The binder covered a largely hydrophobic stretch of beta strands, bordered by helices and a few acidic side chains, on a NUDIX domain-containing protein from a Candidatus Aenigmatarchaeota archaeon.

Target sequence: MQKIFVAFHSIIEKDGKILVLKRSSKDPFSADCWDLPGGVMNFGEEVVAALKREVKEECGLEIETLSPMDVSTRIDNEEQYVAVTFICEYKSGTVKLSKDHSEFKWVDAKKVPDLEDLNWVLEKAIYPYIEFTSI

Starting design, a 79-residue helical minibinder: GSSSFAERFREAIEEIKETGDLEEWKEFVEDLAKTGSREDAKAVNEVIEESLNDPRDLVDFGQDFVQEVARAVLRIRRN

Predicted starting complex, target first:
Amino acid sequence: MQKIFVAFHSIIEKDGKILVLKRSSKDPFSADCWDLPGGVMNFGEEVVAALKREVKEECGLEIETLSPMDVSTRIDNEEQYVAVTFICEYKSGTVKLSKDHSEFKWVDAKKVPDLEDLNWVLEKAIYPYIEFTSI
Amino acid sequence: GSSSFAERFREAIEEIKETGDLEEWKEFVEDLAKTGSREDAKAVNEVIEESLNDPRDLVDFGQDFVQEVARAVLRIRRN
């Protein structure tokens, strides 16, 4: 049966850098890829609540949303993912990863394309983000 | 109270839904980017977040809309 998922991701800004997370080597689809914090929205959940929940679960941070900036779709077999990426501001907390991610980096956005193996959401969002934040 | 940019944005959304005409939207984004404050940008983002809970609003606008708003908001923040 065909299914549609809505996912929310965040470019979390702190001190001129953004947060990227490395997916676990046990991830069935995107093992060891760099990614943005986020995930699939639960049925009945509001958007900002879902994003804040995912960020807290995955990396332990409190954030404030500033703006959506990318809407991307990927279709794989019988599953369609609509991923909305927000620009967010760091508010508090120290990064504490869940089991789903093995590493994290606060990185200059312009250096993200130099990282090996970007997950598709991060790959789609990072280039517009760099453009929007360039002088 | 909402900022005047937030009220204008709500009106623009309703006009686009009714007519499909994007010209007022382009003027709004340019005006926000040139004259809006950080508080205005925050208020506009709150309206966008409300609209995201109603998928009919997002489906109507798509990628280009979202990116134009983000460009304006980021420019305001960096000023």

All structures were computed, and every verdict on binding is a prediction from the modelled interface, not a measurement. Substitutions always refer to the binder, and each mutant was compared with its parent, the best design up to that point.

## Mutant 1: helices 3 and 5

Applied to the starting design, Glu49Lys/Leu52Ser/Gln63Glu/Gln67Asn was predicted to disfavor binding. The mutant could not be placed reliably, so only the old contacts offered clues. Glu49 had hydrogen-bonded to target Thr65, Leu52 had rested against target Phe86, and both glutamines had hydrogen-bonded to target Asp70. Serine gave up hydrophobic surface, and Glu63 may have repelled that aspartate, but neither effect was isolated. The parent stayed.

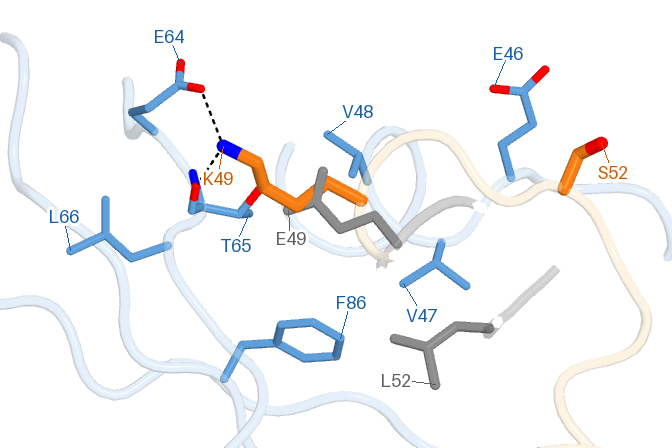
Glu49Lys and Leu52Ser near target Val48, Thr65 and Phe86, with old side chains in gray, new ones in orange and target residues in blue. Only one of the repeated predictions is pictured each time, with dashes for its possible hydrogen bonds; the description keeps to bonds found in a majority of the models.

## Mutant 2: hydrophobic residues of helix 5

Looking at Val66Ile/Leu74Met, the predicted binding verdict was favorable. Ile66 kept valine's contacts with target Pro68 and Met69, and its extra carbon may have filled that nonpolar spot better. Met74 still touched target Ile87 but lost leucine's contact with target Phe132. The contacts did not reveal which substitution helped, and both were carried forward.

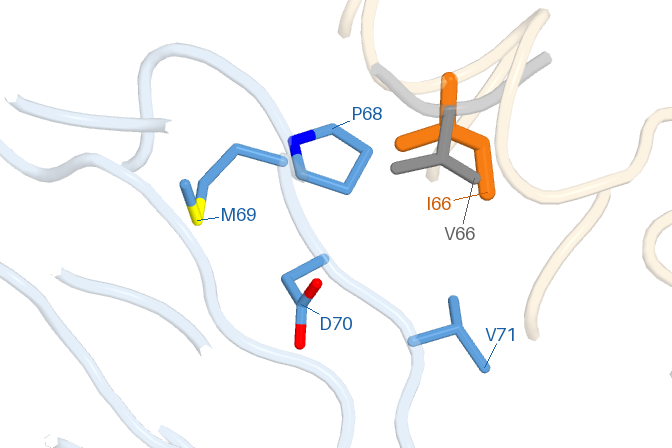
Val66Ile beside target Pro68, Met69, Asp70 and Val71.

## Mutant 3: helices 3 and 5

Lys42Arg/Ile66Ala/Arg71Tyr/Val73Leu gave a large predicted affinity loss, and its placement was uncertain. In the parent, Ile66 had covered target Pro68 and Met69, Arg71 had formed a salt bridge with target Glu131, and Val73 had touched target Ser67, while Lys42 had no lasting partner. Alanine offers little to bury and tyrosine cannot form that salt bridge, so either might have contributed. The mutant was dropped.

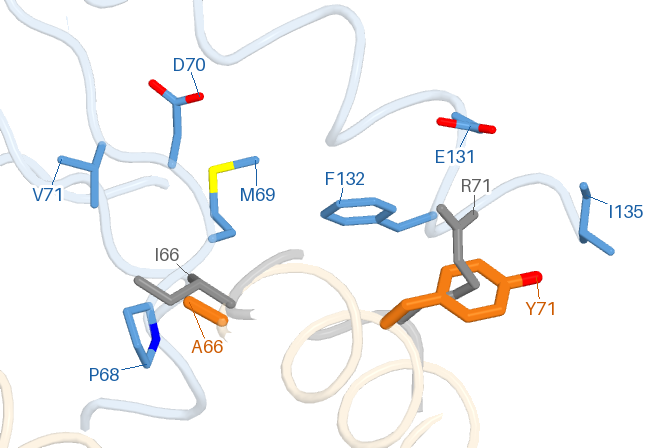
Arg71Tyr and Ile66Ala, laid onto the parent's pose, near target Pro68, Met69, Glu131 and Phe132.

## Mutant 4: helices 3 and 4

For binding to the target, Ile48Leu/Leu58Ile was predicted to be beneficial. Position 48 stayed against target Pro68. Leu58 had made no consistent contact, whereas Ile58 reached target Phe8 and Val84, suggesting that its branching suited these hydrophobic strands. Binder Ile66 also spread onto target Asp70 and Val71, although Leu52 lost touch with target Val47. The pair became part of the parent.

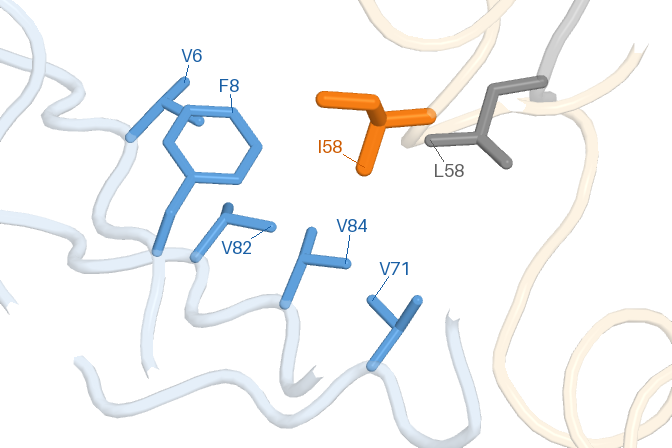
Leu58Ile near target Phe8, Val71 and Val84.

## Mutant 5: positions 49 and 77

Applied to the parent, Glu49Asp/Arg77Ser was predicted to disfavor binding strongly. Glu49 had lain against target Val48 and Phe86 while hydrogen-bonding to target Thr65, but aspartate, one carbon shorter, kept only Val48. Ser77 lost arginine's contact with target Leu66. Both side chains apparently fell short of their partners, and neither was kept.

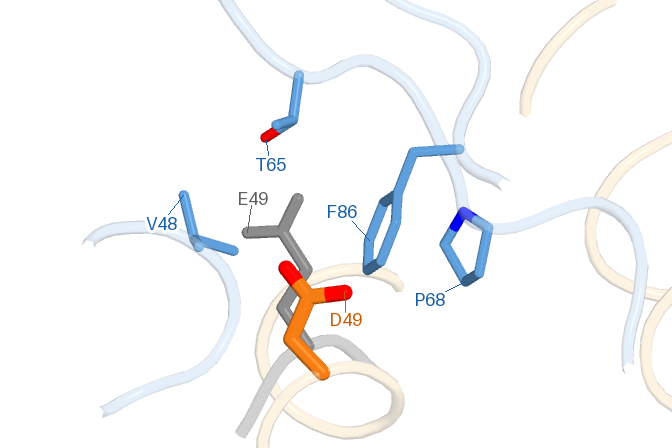
Glu49Asp beside target Val48, Thr65 and Phe86.

## Mutant 6: position 63

Looking at Gln63Arg, the predicted verdict on binding was favorable. Glutamine's hydrogen bond to target Asp70 became a salt bridge, and the longer arginine also hydrogen-bonded to the backbone of target Lys124. As a single substitution, it could take the credit, most likely for placing a positive charge beside an acidic residue. Arg63 was carried forward.

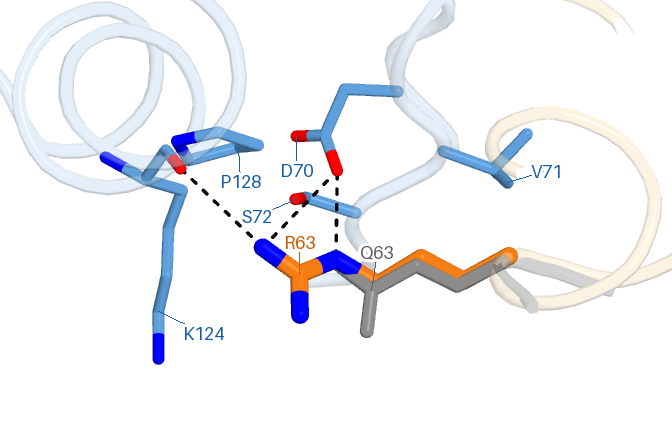
Gln63Arg near target Asp70, Val71 and Lys124.

## Mutant 7: helices 3 and 5

The variant Glu49Arg/Asn53Met/Ile66Trp/Arg77Tyr showed a large loss of predicted affinity. Arg49 gained a salt bridge with target Glu64 but left target Phe86, and Met53 could not replace asparagine's hydrogen bond to the backbone of target Val47. Trp66 touched target Pro68, Met69 and Val71, and Tyr77 stayed on target Leu66. Binder Leu52 lost target Pro68, so the added bulk may have disturbed the fit. The parent was retained.

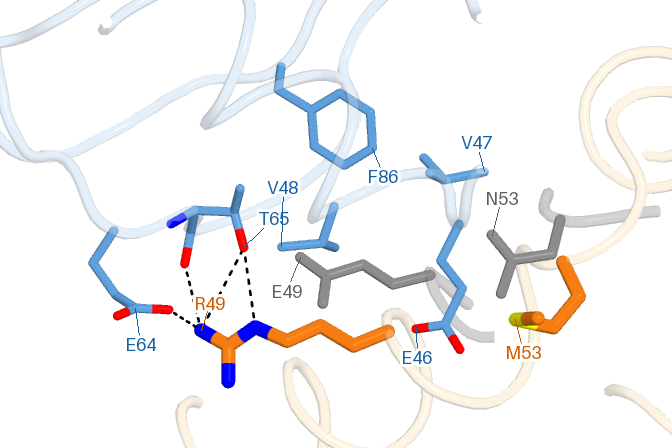
Glu49Arg and Asn53Met near target Glu46, Val47, Glu64 and Phe86.

## Mutant 8: helices 2, 3 and 5

For binding to the target, Glu30Arg/Ser51Ala/Ala70Gly was predicted to be neutral. Positions 30 and 51 made no regular contact before or after. Ala70 had sat against target Met69 and Phe132, while glycine only grazed target Ser67, Pro68 and Phe132. New contacts from binder Leu52 to target Phe86 and binder Ile66 to target Asp70 may have offset the missing methyl group. The parent stayed.

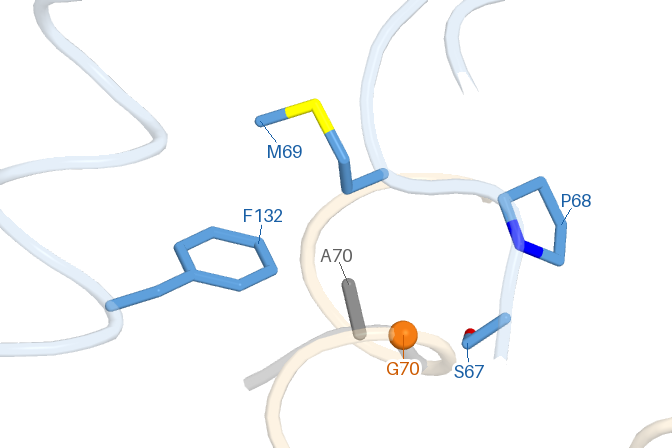
Ala70Gly beside target Ser67, Pro68, Met69 and Phe132.

## Mutant 9: helices 2, 4 and 5

Applied to the same parent, Glu30Arg/Val59Leu/Phe65Leu/Ala70Gly was predicted to favor binding. The contacts did not explain this: positions 30, 59 and 65 had no stable target partner, Gly70 again only brushed the surface, and binder Arg71 lost its salt bridge to target Glu131. Comparison with the previous mutant pointed to the new leucines, perhaps through the binder's internal packing, or to keeping Ser51. All four substitutions were carried forward.

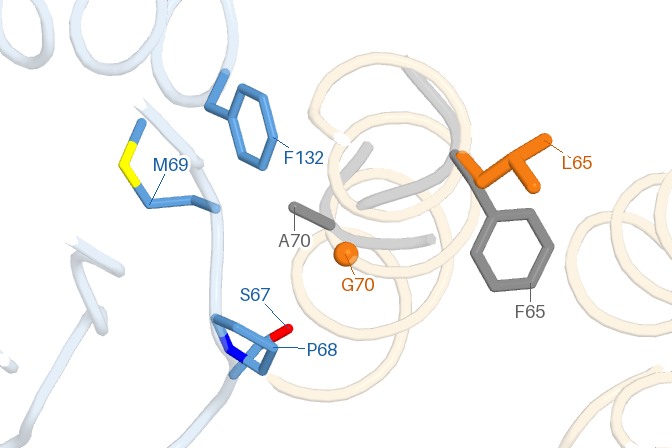
Ala70Gly and Phe65Leu, with target Ser67, Pro68, Met69 and Phe132.

## Mutant 10: the middle of helix 5

Looking at Gln67Tyr/Arg71Met, the predicted binding verdict was strongly unfavorable. Gln67 had hydrogen-bonded to target Asp70 and the Met69 backbone. Tyrosine traded those bonds for contact with target Met69 and Pro128 and a bond to the Pro128 backbone. Met71 kept target Phe132 and added Met69, but removed a positive charge near target Glu131. The new nonpolar contacts apparently did not make up for the lost polar groups, and the pair was discarded.

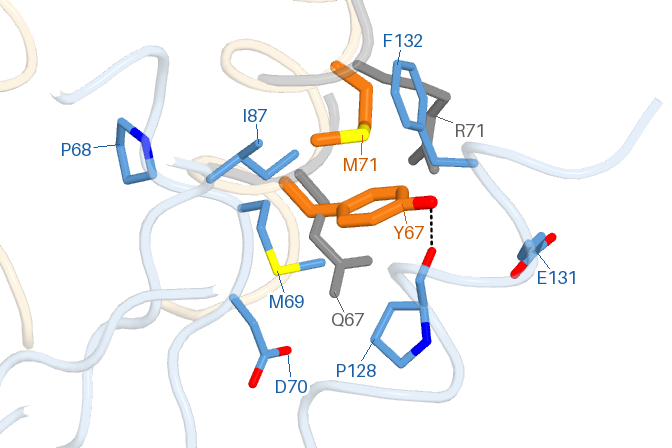
Gln67Tyr and Arg71Met near target Met69, Asp70, Pro128 and Phe132.

## Mutant 11: position 57

Asp57Val produced a large predicted affinity loss. Neither side chain consistently touched the target, yet binder Pro55 lost target Val6 and binder Ile58 lost target Val71. Aspartate often stabilizes the first turn of a helix, which valine does poorly, so Asp57 may have held helix 4 in shape for its neighbors. It was retained.

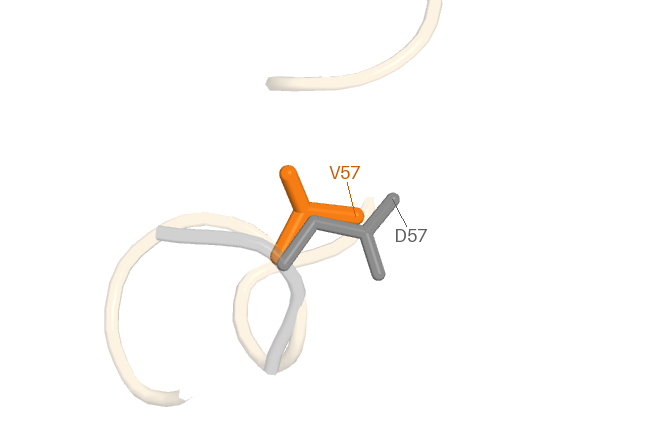
Asp57Val, with no target residue close enough to be drawn.

## Mutant 12: position 69

For binding to the target, Val69Ile was predicted to be beneficial. This helix 5 position had no direct partner either way. However, binder Leu52 gained target Phe86 and binder Ile66 gained target Asp70, while Gln67 lost its bond to the target Met69 backbone. The larger side chain may have adjusted the helix packing, though the same shifts in mutant 8 had brought no gain. Ile69 joined the parent.

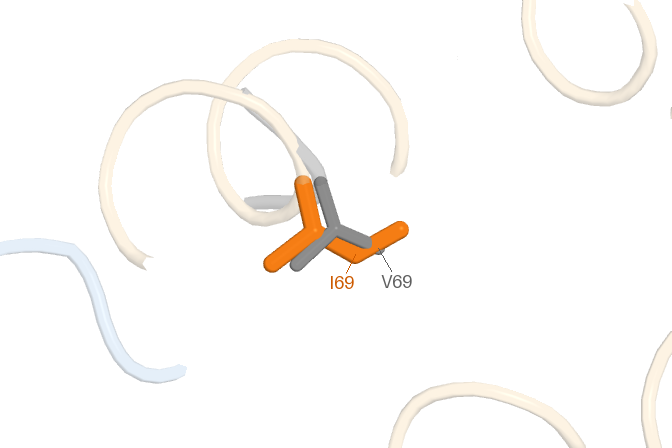
Val69Ile, with no target residue near enough to show.

## Mutant 13: position 34

Applied to the parent, Lys34Glu was predicted to be binding-neutral. This helix 2 residue did not engage the target with either charge, and no other contacts changed, which probably explains why the reversal mattered so little. The parent kept its lysine.

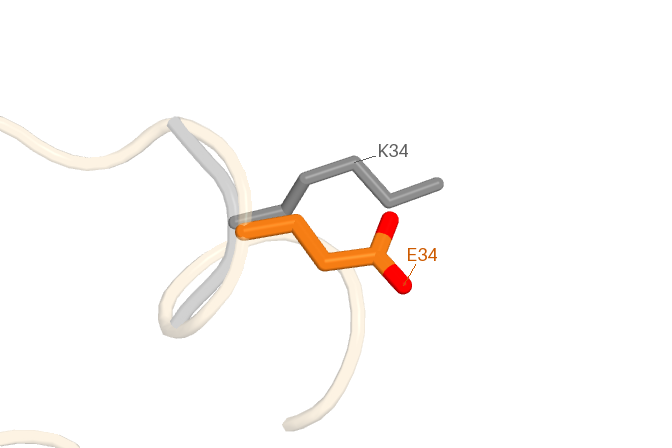
Lys34Glu, with no target residue within drawing range.

## Mutant 14: helices 4 and 5

Looking at Pro55Ile/Asp60Ala/Asp64Glu, the predicted verdict was favorable for binding. Ile55 kept proline's contact with target Val6, while positions 60 and 64 remained without partners. Binder Leu59 now reached target Val82 and Gln67 reached target Pro128, although Met74 lost target Leu66 and Ser67. Alanine and glutamate suit helices better than aspartate, which may have helped seat this region against the strands. The three were carried forward together.

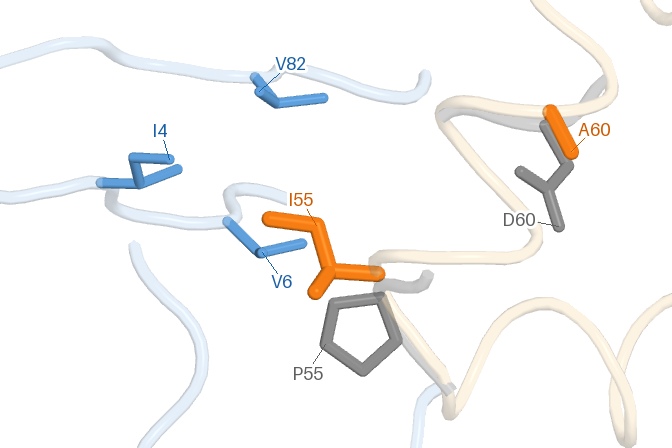
Pro55Ile and Asp60Ala, with target Ile4, Val6 and Val82.

## Mutant 15: positions 58, 63 and 78

The variant Ile58Tyr/Arg63Trp/Arg78Tyr showed a large drop in predicted affinity, and the binder shifted on the target. Tyr58 lost isoleucine's contacts with target Val71 and Val84. Trp63 abandoned target Asp70 and Lys124 for the hydrophobic patch around target Val6, Phe8 and Val84. Tyr78 swapped a bond to the target Ile135 backbone for one to target Glu13. The rings found partners in part, but seemingly at the cost of the parent's fit, and the mutant was dropped.

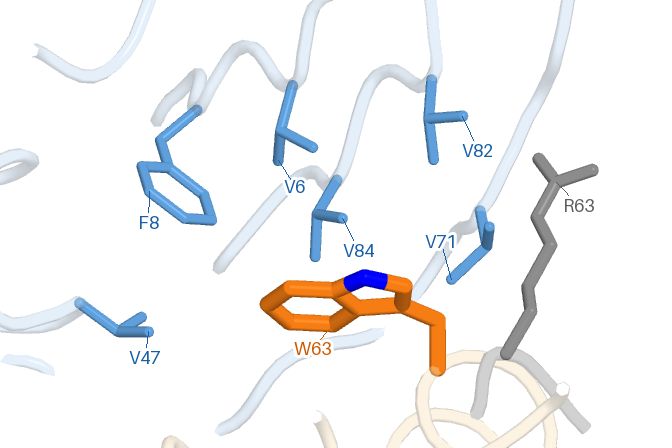
Arg63Trp near target Val6, Phe8, Val71 and Val84, with the old binder laid onto the new pose.

## Mutant 16: along helix 5

For binding to the target, Arg63Tyr/Gly70Phe/Arg78Ser was predicted to be highly detrimental, and no dependable placement emerged. The substitutions removed the arginines that had bonded to target Asp70 and Ile135. They also put a ring where Gly70 had skimmed target Ser67, Pro68, Met69 and Phe132, so crowding was another possible cause. None was kept.

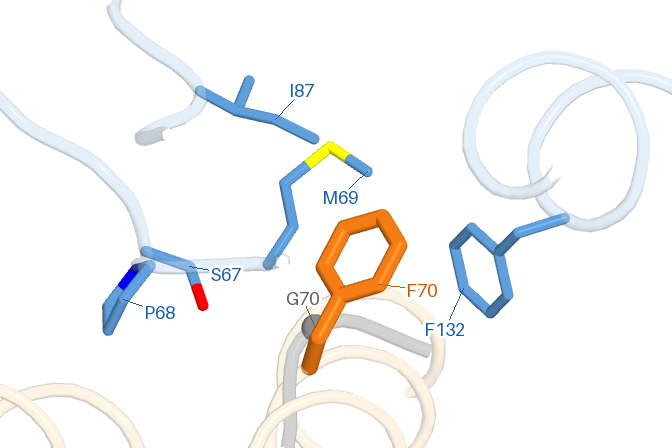
Gly70Phe with target Ser67, Met69, Ile87 and Phe132.

## Mutant 17: helices 3 and 5

Applied to the parent, Glu49Gln/Gly70Tyr/Arg75Glu/Arg78Ser was predicted to disfavor binding strongly. Gln49 kept target Thr65 and Phe86 but lost Val48. Tyr70 made fuller contact than glycine, lying against target Met69, Ile87 and Phe132 and hydrogen-bonding to Thr133. However, Glu75 and Ser78 both let go of target Ile135, and binder Leu59 lost target Val82. The ring may have propped the helix away, or the arginines may have been missed. The parent stayed.

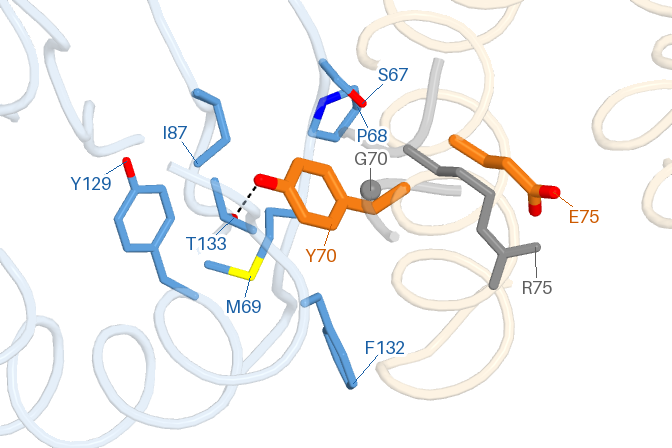
Gly70Tyr and Arg75Glu, with target Met69, Ile87, Phe132 and Thr133.

## What the target wants from a binder

The best design was mutant 14, which accumulated the substitutions of mutants 2, 4, 6, 9 and 12 as well. Its predicted binding was far better than the starting design's, and its interface was modelled with confidence.

Final sequence: GSSSFAERFREAIEEIKETGDLEEWKEFVRDLAKTGSREDAKAVNEVLEESLNDIRDILAFGRELIQEIGRAVMRIRRN

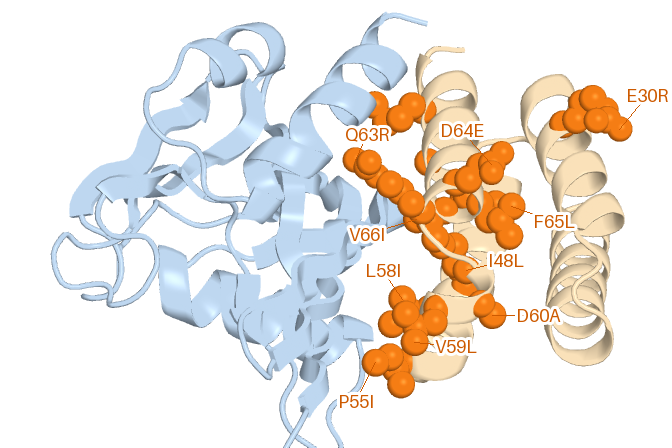
The final complex, with the target in pale blue, the binder in pale orange and side chains that differ from the start as orange spheres.

The predictions favored medium-sized aliphatic side chains over the target's strands. Binder Leu48, Leu52 and Ile66 surrounded target Pro68, while Ile55, Ile58 and Leu59 covered target Val6, Val71, Val82 and Val84. Binder Met74 lay against target Ile87 and Phe132.

Around that core, they favored long polar side chains, with Arg63 opposite target Asp70 as the best-isolated case. Binder Gln67 also bonded to target Asp70, and Arg71, Arg77 and Arg78 reached target Glu131, Glu13 and the Ile135 backbone, respectively. On helix 3, Glu49 and Asn53 bonded to target Thr65 and the Val47 backbone. Behind the interface, the predictions favored Ile69 over valine and Asp57 over valine.

They argued against shortening or replacing Glu49, removing the interface arginines, and introducing aromatic rings, including at position 70, where alanine and glycine were both tolerated. Those warnings came from combined substitutions, so each is less certain on its own.